Substitutions in a minibinder against a polyhydroxyalkanoic acid system protein

The target is a polyhydroxyalkanoic acid system protein from the Bacteroidota/Chlorobiota group, or possibly one domain of it.

Target sequence: MARIQQTIQTSKSALEMRLLIDTKVLTRPELAMLISEHHWEENVLHASGKLGNGTITVADQLVTVDIELSLFGSAAKGAIEQTLKEKIKMLDK

The starting minibinder has 88 residues in four helices: SEEEYEKAAAEFLRYLFNPDKNNEETYEKDYEKFVNFFKEFKKEHPEEVKDWYKDVKKVYEKEKAKGEKTGSYYAIKLVHDVLKEVLN

Predicted complex (target, then binder):
């Protein structure tokens, strides 16, 4: 099983990025096809689903992604990695 | 091939995660590619495809009931229709 570990520089505070994730990402209905469960513990978002299980940690000017990929997720590791990076960058704009 | 498989997976994920660019035209354009992708995945993981379809069907019925043909609607509809065909 593959693993994704990314650190992404942003221009947002931890609070701003958490609000953007809650309002712009976690509200999208198509994600229900992929994400079975998610919850915040302080600034750490825990998520599990069809692509794998992992965390997104928000801090001032920094987002850290750590995901253990499922069978499907491992087959598409590069695509998942790029997509996560692009989405975080889009939120930062 | 492995390269073709990874490219198809990338296109599928891009479709899912960028729903604002999805409409009836992209649905029609991409349908056959995703059918072929999931047929190949089903050969190795038939129970995972069946399990996915159960979840996707619930999401599709909920989104369809809203009555709006948004990019999210087309993303969900494509996955639903493709998995349904692959499992027939």
């Amino acid at each position: 099983m593959a693993r994704i570990q990314q650190t992404i520089q942003t221009s947002k505070s931890a609070l701003e990025m958490r609000l953007l994730i809650d309002t712009k990402v976690l509200t999208r209905p198509e994600l229900a096809m992929l994400i079975s469960e998610h919850h915040w513990e302080e600034n750490v978002l825990h998520a599990s689903g069809k692509l794998g299980n992992g965390t997104i940690t928000v801090a001032d000017q920094l987002v850290t992604v750590d995901i253990e990929l499922s069978l499907f997720g491992s087959a598409a590791k590069g695509a998942i990695e790029q997509t996560l990076k692009e989405k975080i960058k889009m939120l930062d704009k | 091939s492995e390269e073709e498989y990874e490219k198809a997976a990338a296109e599928f994920l891009r479709y899912l995660f960028n729903p604002d660019k999805n409409n009836e035209e992209t649905y029609e354009k991409d349908y056959e590619k995703f059918v072929n992708f999931f047929k190949e995945f089903k050969k190795e993981h038939p129970e995972e495809v069946k399990d996915w379809y159960k979840d996707v069907k619930k999401v599709y019925e909920k989104e369809k009931a809203k009555g709006e043909k948004t990019g999210s609607y087309y993303a969900i509809k494509l996955v639903h229709d493709v998995l349904k065909e692959v499992l027939n």

The site is mostly helical. One side runs from target R28 to L34, another from target L71 to K87, and a loop contributes target K50 and L51. All structures here are computer models, and the binding outcomes are predictions drawn from them, not measurements.

Each candidate is made from the best design so far, called the parent, and compared with it. Residues belong to the binder unless marked as the target's.

What does W52R, in helix 3, do to the starting design?

Result: Predicted binding is far weaker, and the parent stays. W52 lies against target L34, K50 and F72, whereas the arginine cannot be placed reliably. A flexible, positive side chain probably suits neither the hydrophobic residues nor the lysine there.

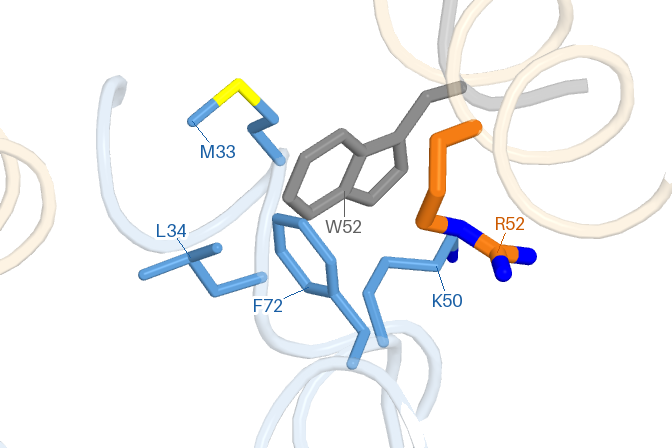
W52R near target M33, L34, K50 and F72, with the old side chain gray, the new one orange and target residues blue. The close-ups each come from a single predicted structure, whose polar contacts are dashed; the text goes by what most predictions agree on, which may be fewer bonds.

How does L13I fare in helix 1?

Result: It is predicted to improve binding and is carried forward. Leucine touches target A79 and I80; isoleucine keeps both and adds target L51 and A76. The two side chains are the same size, so the gain likely comes from shape, with isoleucine branching closer to the backbone.

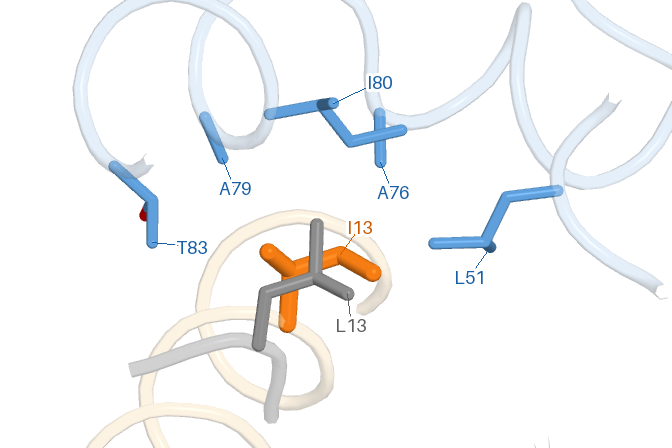
L13I among target L51, A76, A79, I80 and T83.

What follows from pairing A10N in helix 1 with I76L in helix 4?

Result: The candidate ranks higher and becomes the parent. Alanine only grazes target A76 and A79, while asparagine rests on both and hydrogen-bonds to the backbone of target A75 and A79. L76 keeps target P29 and M33 but loses target E30 in this model. The new hydrogen bonds are a plausible cause, though neither substitution is tested alone.

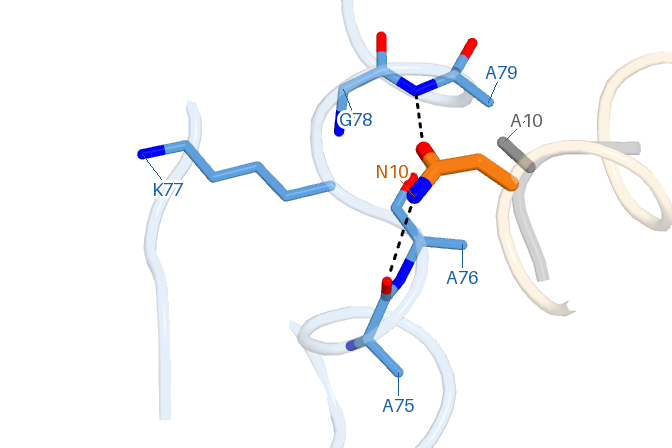
A10N beside target A75 through A79.

What happens with W52F?

Result: This is a far poorer predicted binder, so tryptophan stays. Phenylalanine still meets target L34 and K50 but loses target F72, and the salt bridge from D51 to target K50 also goes. The smaller ring seems unable to span the patch that tryptophan covers.

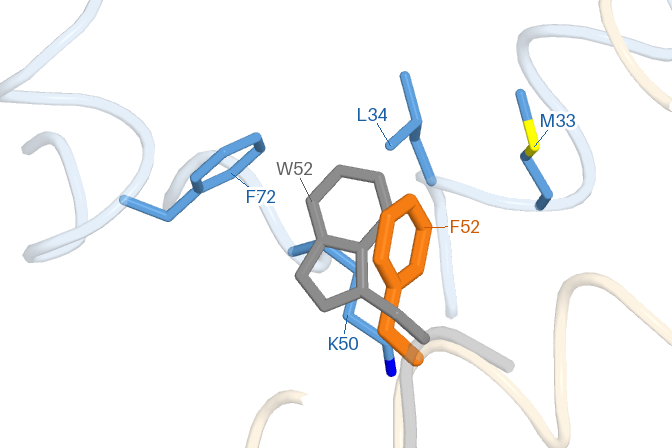
W52F with target M33, L34, K50 and F72.

Does H45V, in the loop after helix 2, make a difference?

Result: Predicted binding is about the same, and the parent is kept. Histidine and valine both lean on target L71, suggesting that this contact does not require a ring.

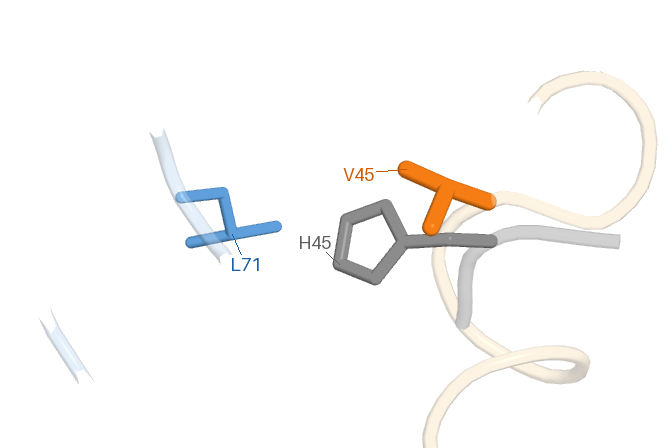
H45V next to target L71.

How do R14K, in helix 1, and W52F perform together?

Result: They are predicted to impair binding severely and are dropped. Lysine preserves arginine's contact with target A79 and its hydrogen bond to target Q82, while F52 again misses target F72. Given its effect alone on this parent, W52F could account for the whole decline.

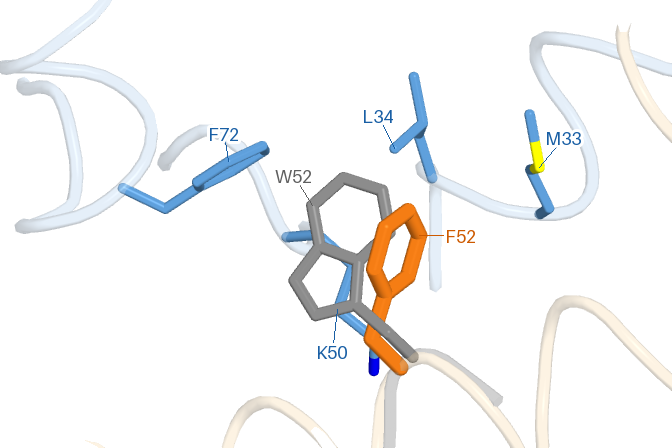
W52F facing target M33, L34, K50 and F72.

What is the effect of F37M in helix 2?

Result: Predicted binding is stronger, and M37 joins the parent. Both side chains touch target F72, and A9 and I13 each lose a contact, so the contacts do not explain the gain. Flexible methionine may simply fit more comfortably against the target's ring.

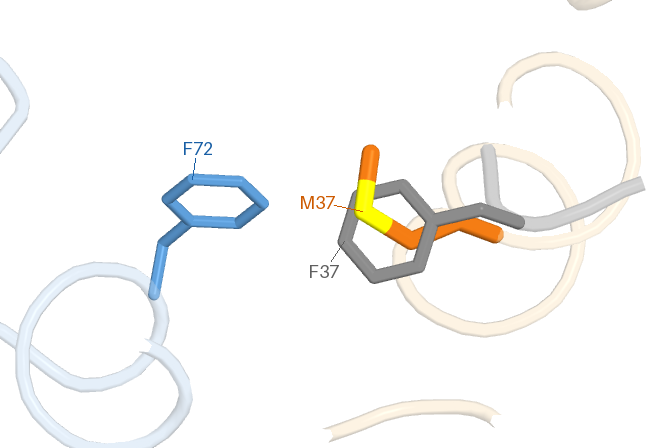
F37M beside target F72.

What about E6L and L16F in helix 1, with F41G in helix 2?

Result: The candidate ranks far lower and is set aside. L6 keeps the contact with target A75, and F16 those with target E30, M33 and L34. Glycine removes a ring that lay against target F72, and F38 also loses that partner. Since glycine tends to destabilize helices too, F41G is a likely contributor, but its share cannot be separated.

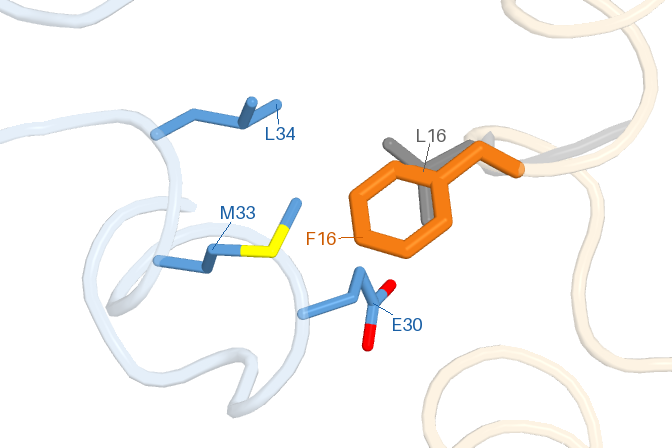
L16F against target E30, M33 and L34.

Where does a candidate with P19A in the first loop, plus D55S and V56A in helix 3, stand?

Result: It is a better predicted binder, and all three substitutions are carried forward. The alanines maintain the existing contacts, A19 with target E30 and A56 with target M33. S55 offers target K50 a hydrogen bond in place of a salt bridge. Elsewhere, A9 and I13 reach target F72, and D20 forms a salt bridge with target R28. Smaller side chains may let the surfaces settle together, though the credit belongs to the set.

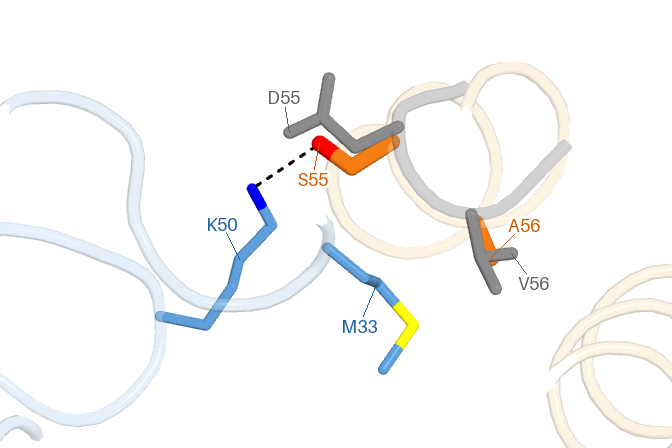
D55S and V56A with target M33 and K50.

What comes of F12D in helix 1 together with H45R?

Result: Predicted binding is much weaker, leaving the parent in place. F12 rests on target F72, but aspartate finds no lasting partner, and R45 only brushes target L71. M37 loses target F72 as well. Putting a charge into this hydrophobic cluster is probably costly, although H45R may contribute.

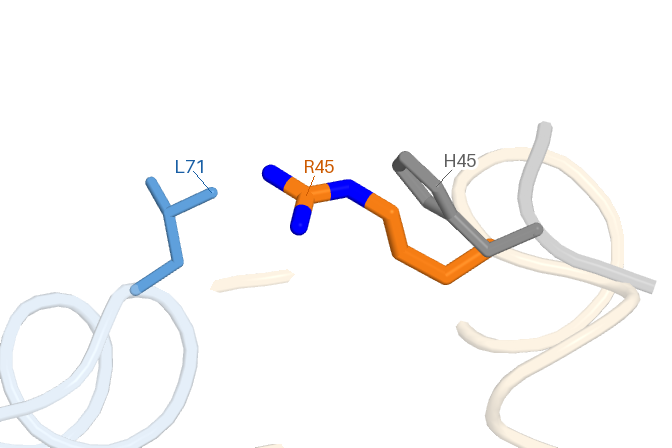
H45R near target L71, with the old binder superimposed on the new pose.

How does the combination of N10A, D20F and W52F compare?

Result: It ranks far below the parent and is not kept. A10 cannot make asparagine's hydrogen bonds to the target backbone, F20 gives up the salt bridge with target R28, and F52 loses target L51 and F72 while gaining target M33. Losses at three separate places may add up.

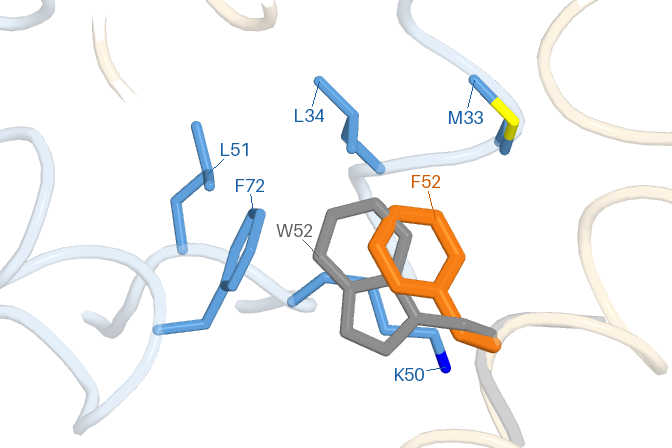
W52F amid target M33, L34, K50, L51 and F72.

And W52F alone, on the current parent?

Result: It is predicted to diminish binding, though less steeply than on the earlier parent, and W52 remains. The ring again trades target L51 and F72 for target M33, while A9 and I13 lose target F72. Tryptophan may therefore help seat that target ring against helix 1.

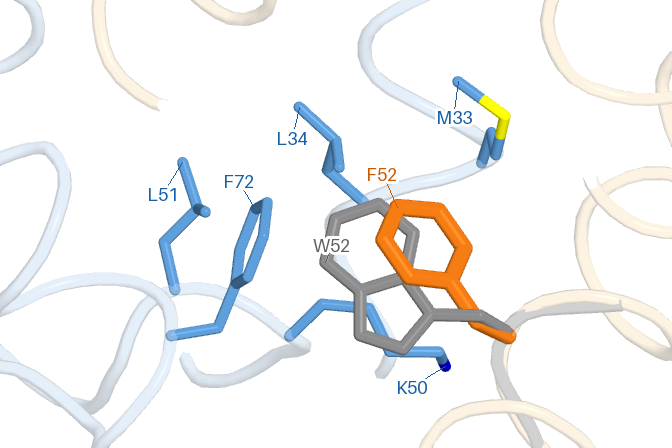
W52F and target M33, L34, K50, L51 and F72.

What does the charge reversal E6K do?

Result: The ranking hardly moves, so E6 stays. Either side chain lies against target A75, which is uncharged and presumably indifferent to the sign of its neighbor.

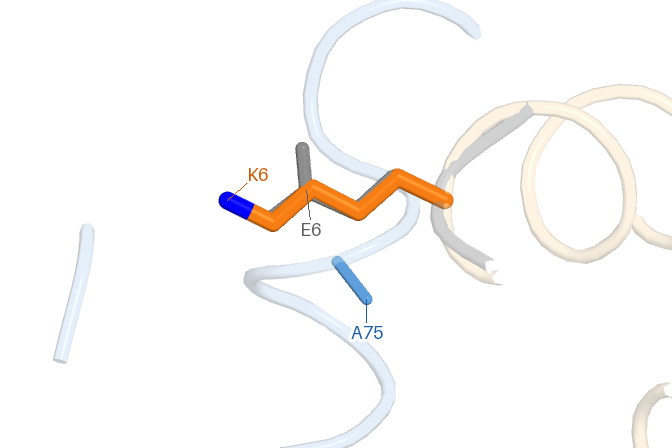
E6K next to target A75.

How does D51Y fare in helix 3?

Result: Predicted binding is essentially unchanged, as is the parent. Tyrosine gives up aspartate's salt bridge to target K50, lies along that lysine instead and hydrogen-bonds to target S36. The exchange appears to be roughly even.

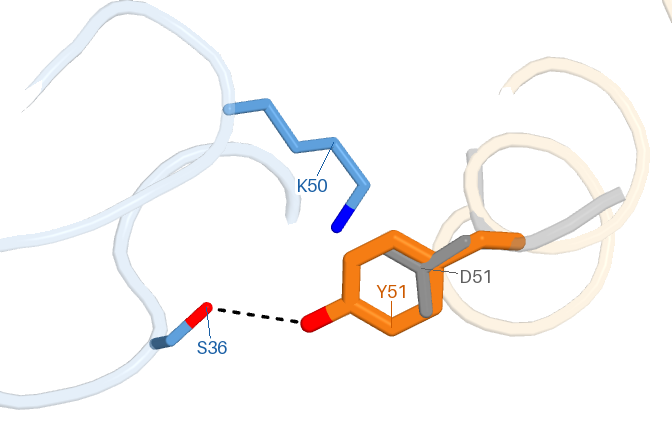
D51Y with target S36 and K50.

What happens when A19P and D20E accompany W52F?

Result: The candidate is a poorer predicted binder and is dropped. P19 only skims target R28 and E30, and E20 loses the salt bridge to target R28 despite keeping the charge. F52 once more lacks target L51 and F72. The decline resembles that of W52F alone, so any cost from the loop substitutions is unclear.

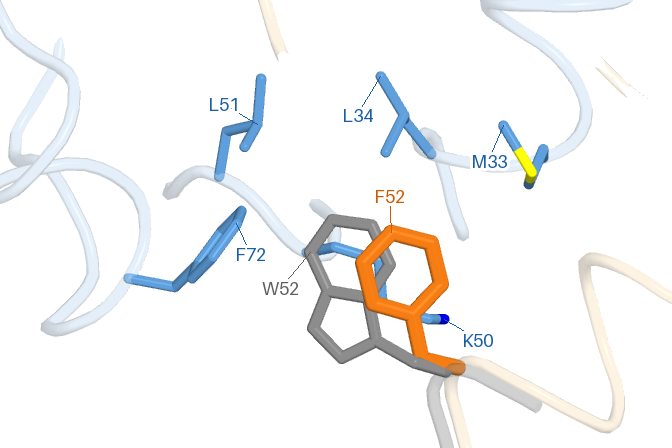
W52F beside target M33, L34, K50, L51 and F72.

What does F17L change in helix 1?

Result: It ranks about level with the parent, which is retained. Leucine loses phenylalanine's contacts with target L31 and L34 but keeps target T83 and the backbone hydrogen bond to target K87. Either the lost contacts matter little, or a new one between W52 and target M33 compensates.

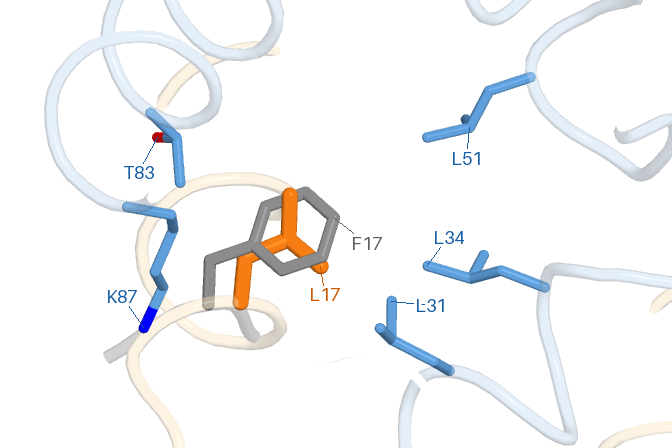
F17L among target L31, L34, L51, T83 and K87.

How do R14F, L16R and H45W act together?

Result: They are predicted to diminish binding sharply, and none is kept. F14 cannot hydrogen-bond to target Q82, R16 loses target M33 and brings a charge beside target L34, and W45 no longer holds target L71. Each is a plausible cost, but none is isolated.

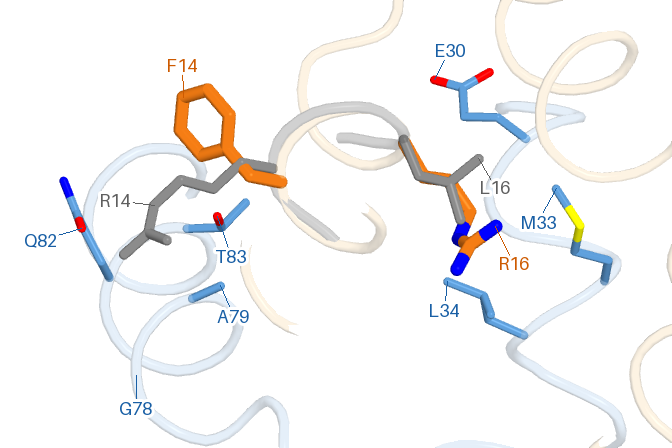
L16R and R14F with target E30, M33, L34, A79, Q82 and T83.

What about E6S, with F38V in helix 2 and E48A in helix 3?

Result: Predicted binding is far weaker, and the parent stands. S6 exchanges packing against target A75 for a hydrogen bond to its backbone, and A48 loses only a marginal contact with target K50. V38 falls short of target F72. That may matter, but F38 also loses this contact with E6K and D51Y at little cost, so the contacts alone do not settle the cause.

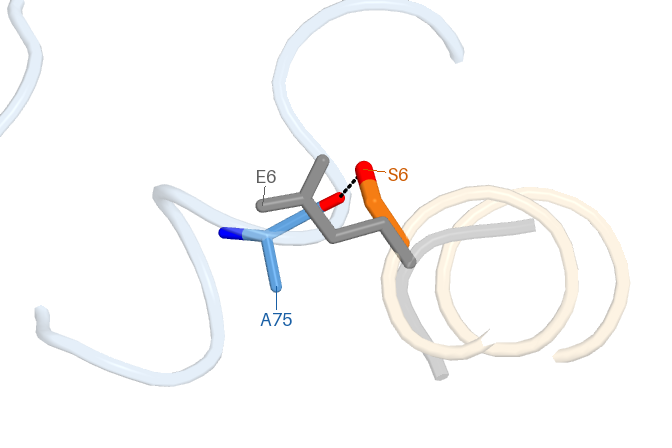
E6S beside target A75.

The best design overall carries A10N, L13I, P19A, F37M, D55S, V56A and I76L. It ranks far higher than the start, and its interface is modeled with confidence.

Final sequence: SEEEYEKAANEFIRYLFNADKNNEETYEKDYEKFVNMFKEFKKEHPEEVKDWYKSAKKVYEKEKAKGEKTGSYYALKLVHDVLKEVLN

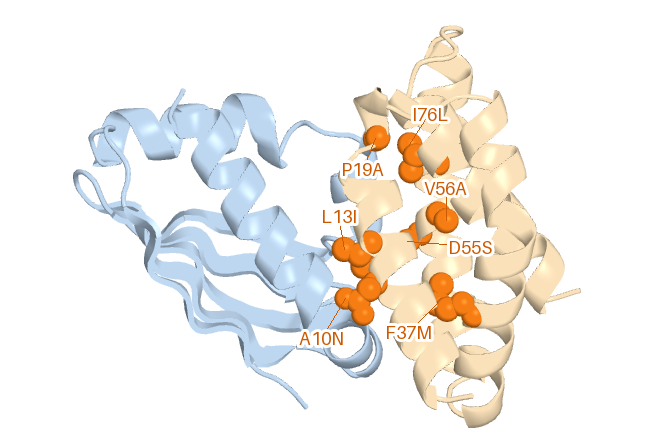
The final complex, with the target pale blue, the binder pale orange and side chains that differ from the start as orange spheres.

The predictions favor a binder that surrounds target F72 with hydrophobic side chains. The clearest preference is for tryptophan at position 52, spanning target L34, K50, L51 and F72. Isoleucine at 13 and methionine at 37 are each predicted to boost binding. F12, F38 and F41 complete the cluster, though the evidence for them comes only from combined substitutions. Nonpolar residues at 16, 56, 59, 76 and 79 cover target M33.

Around this core, the favored design has asparagine at 10 bonding to the target backbone, a hydrogen-bond donor at 14 for target Q82, aspartate at 20 for target R28 and serine at 55 for target K50. Positions 6, 17, 45 and 51 tolerate the single substitutions tried. The predictions argue against phenylalanine or arginine at 52 and, less directly, against charges at 12 or 16 and small side chains at 38 or 41.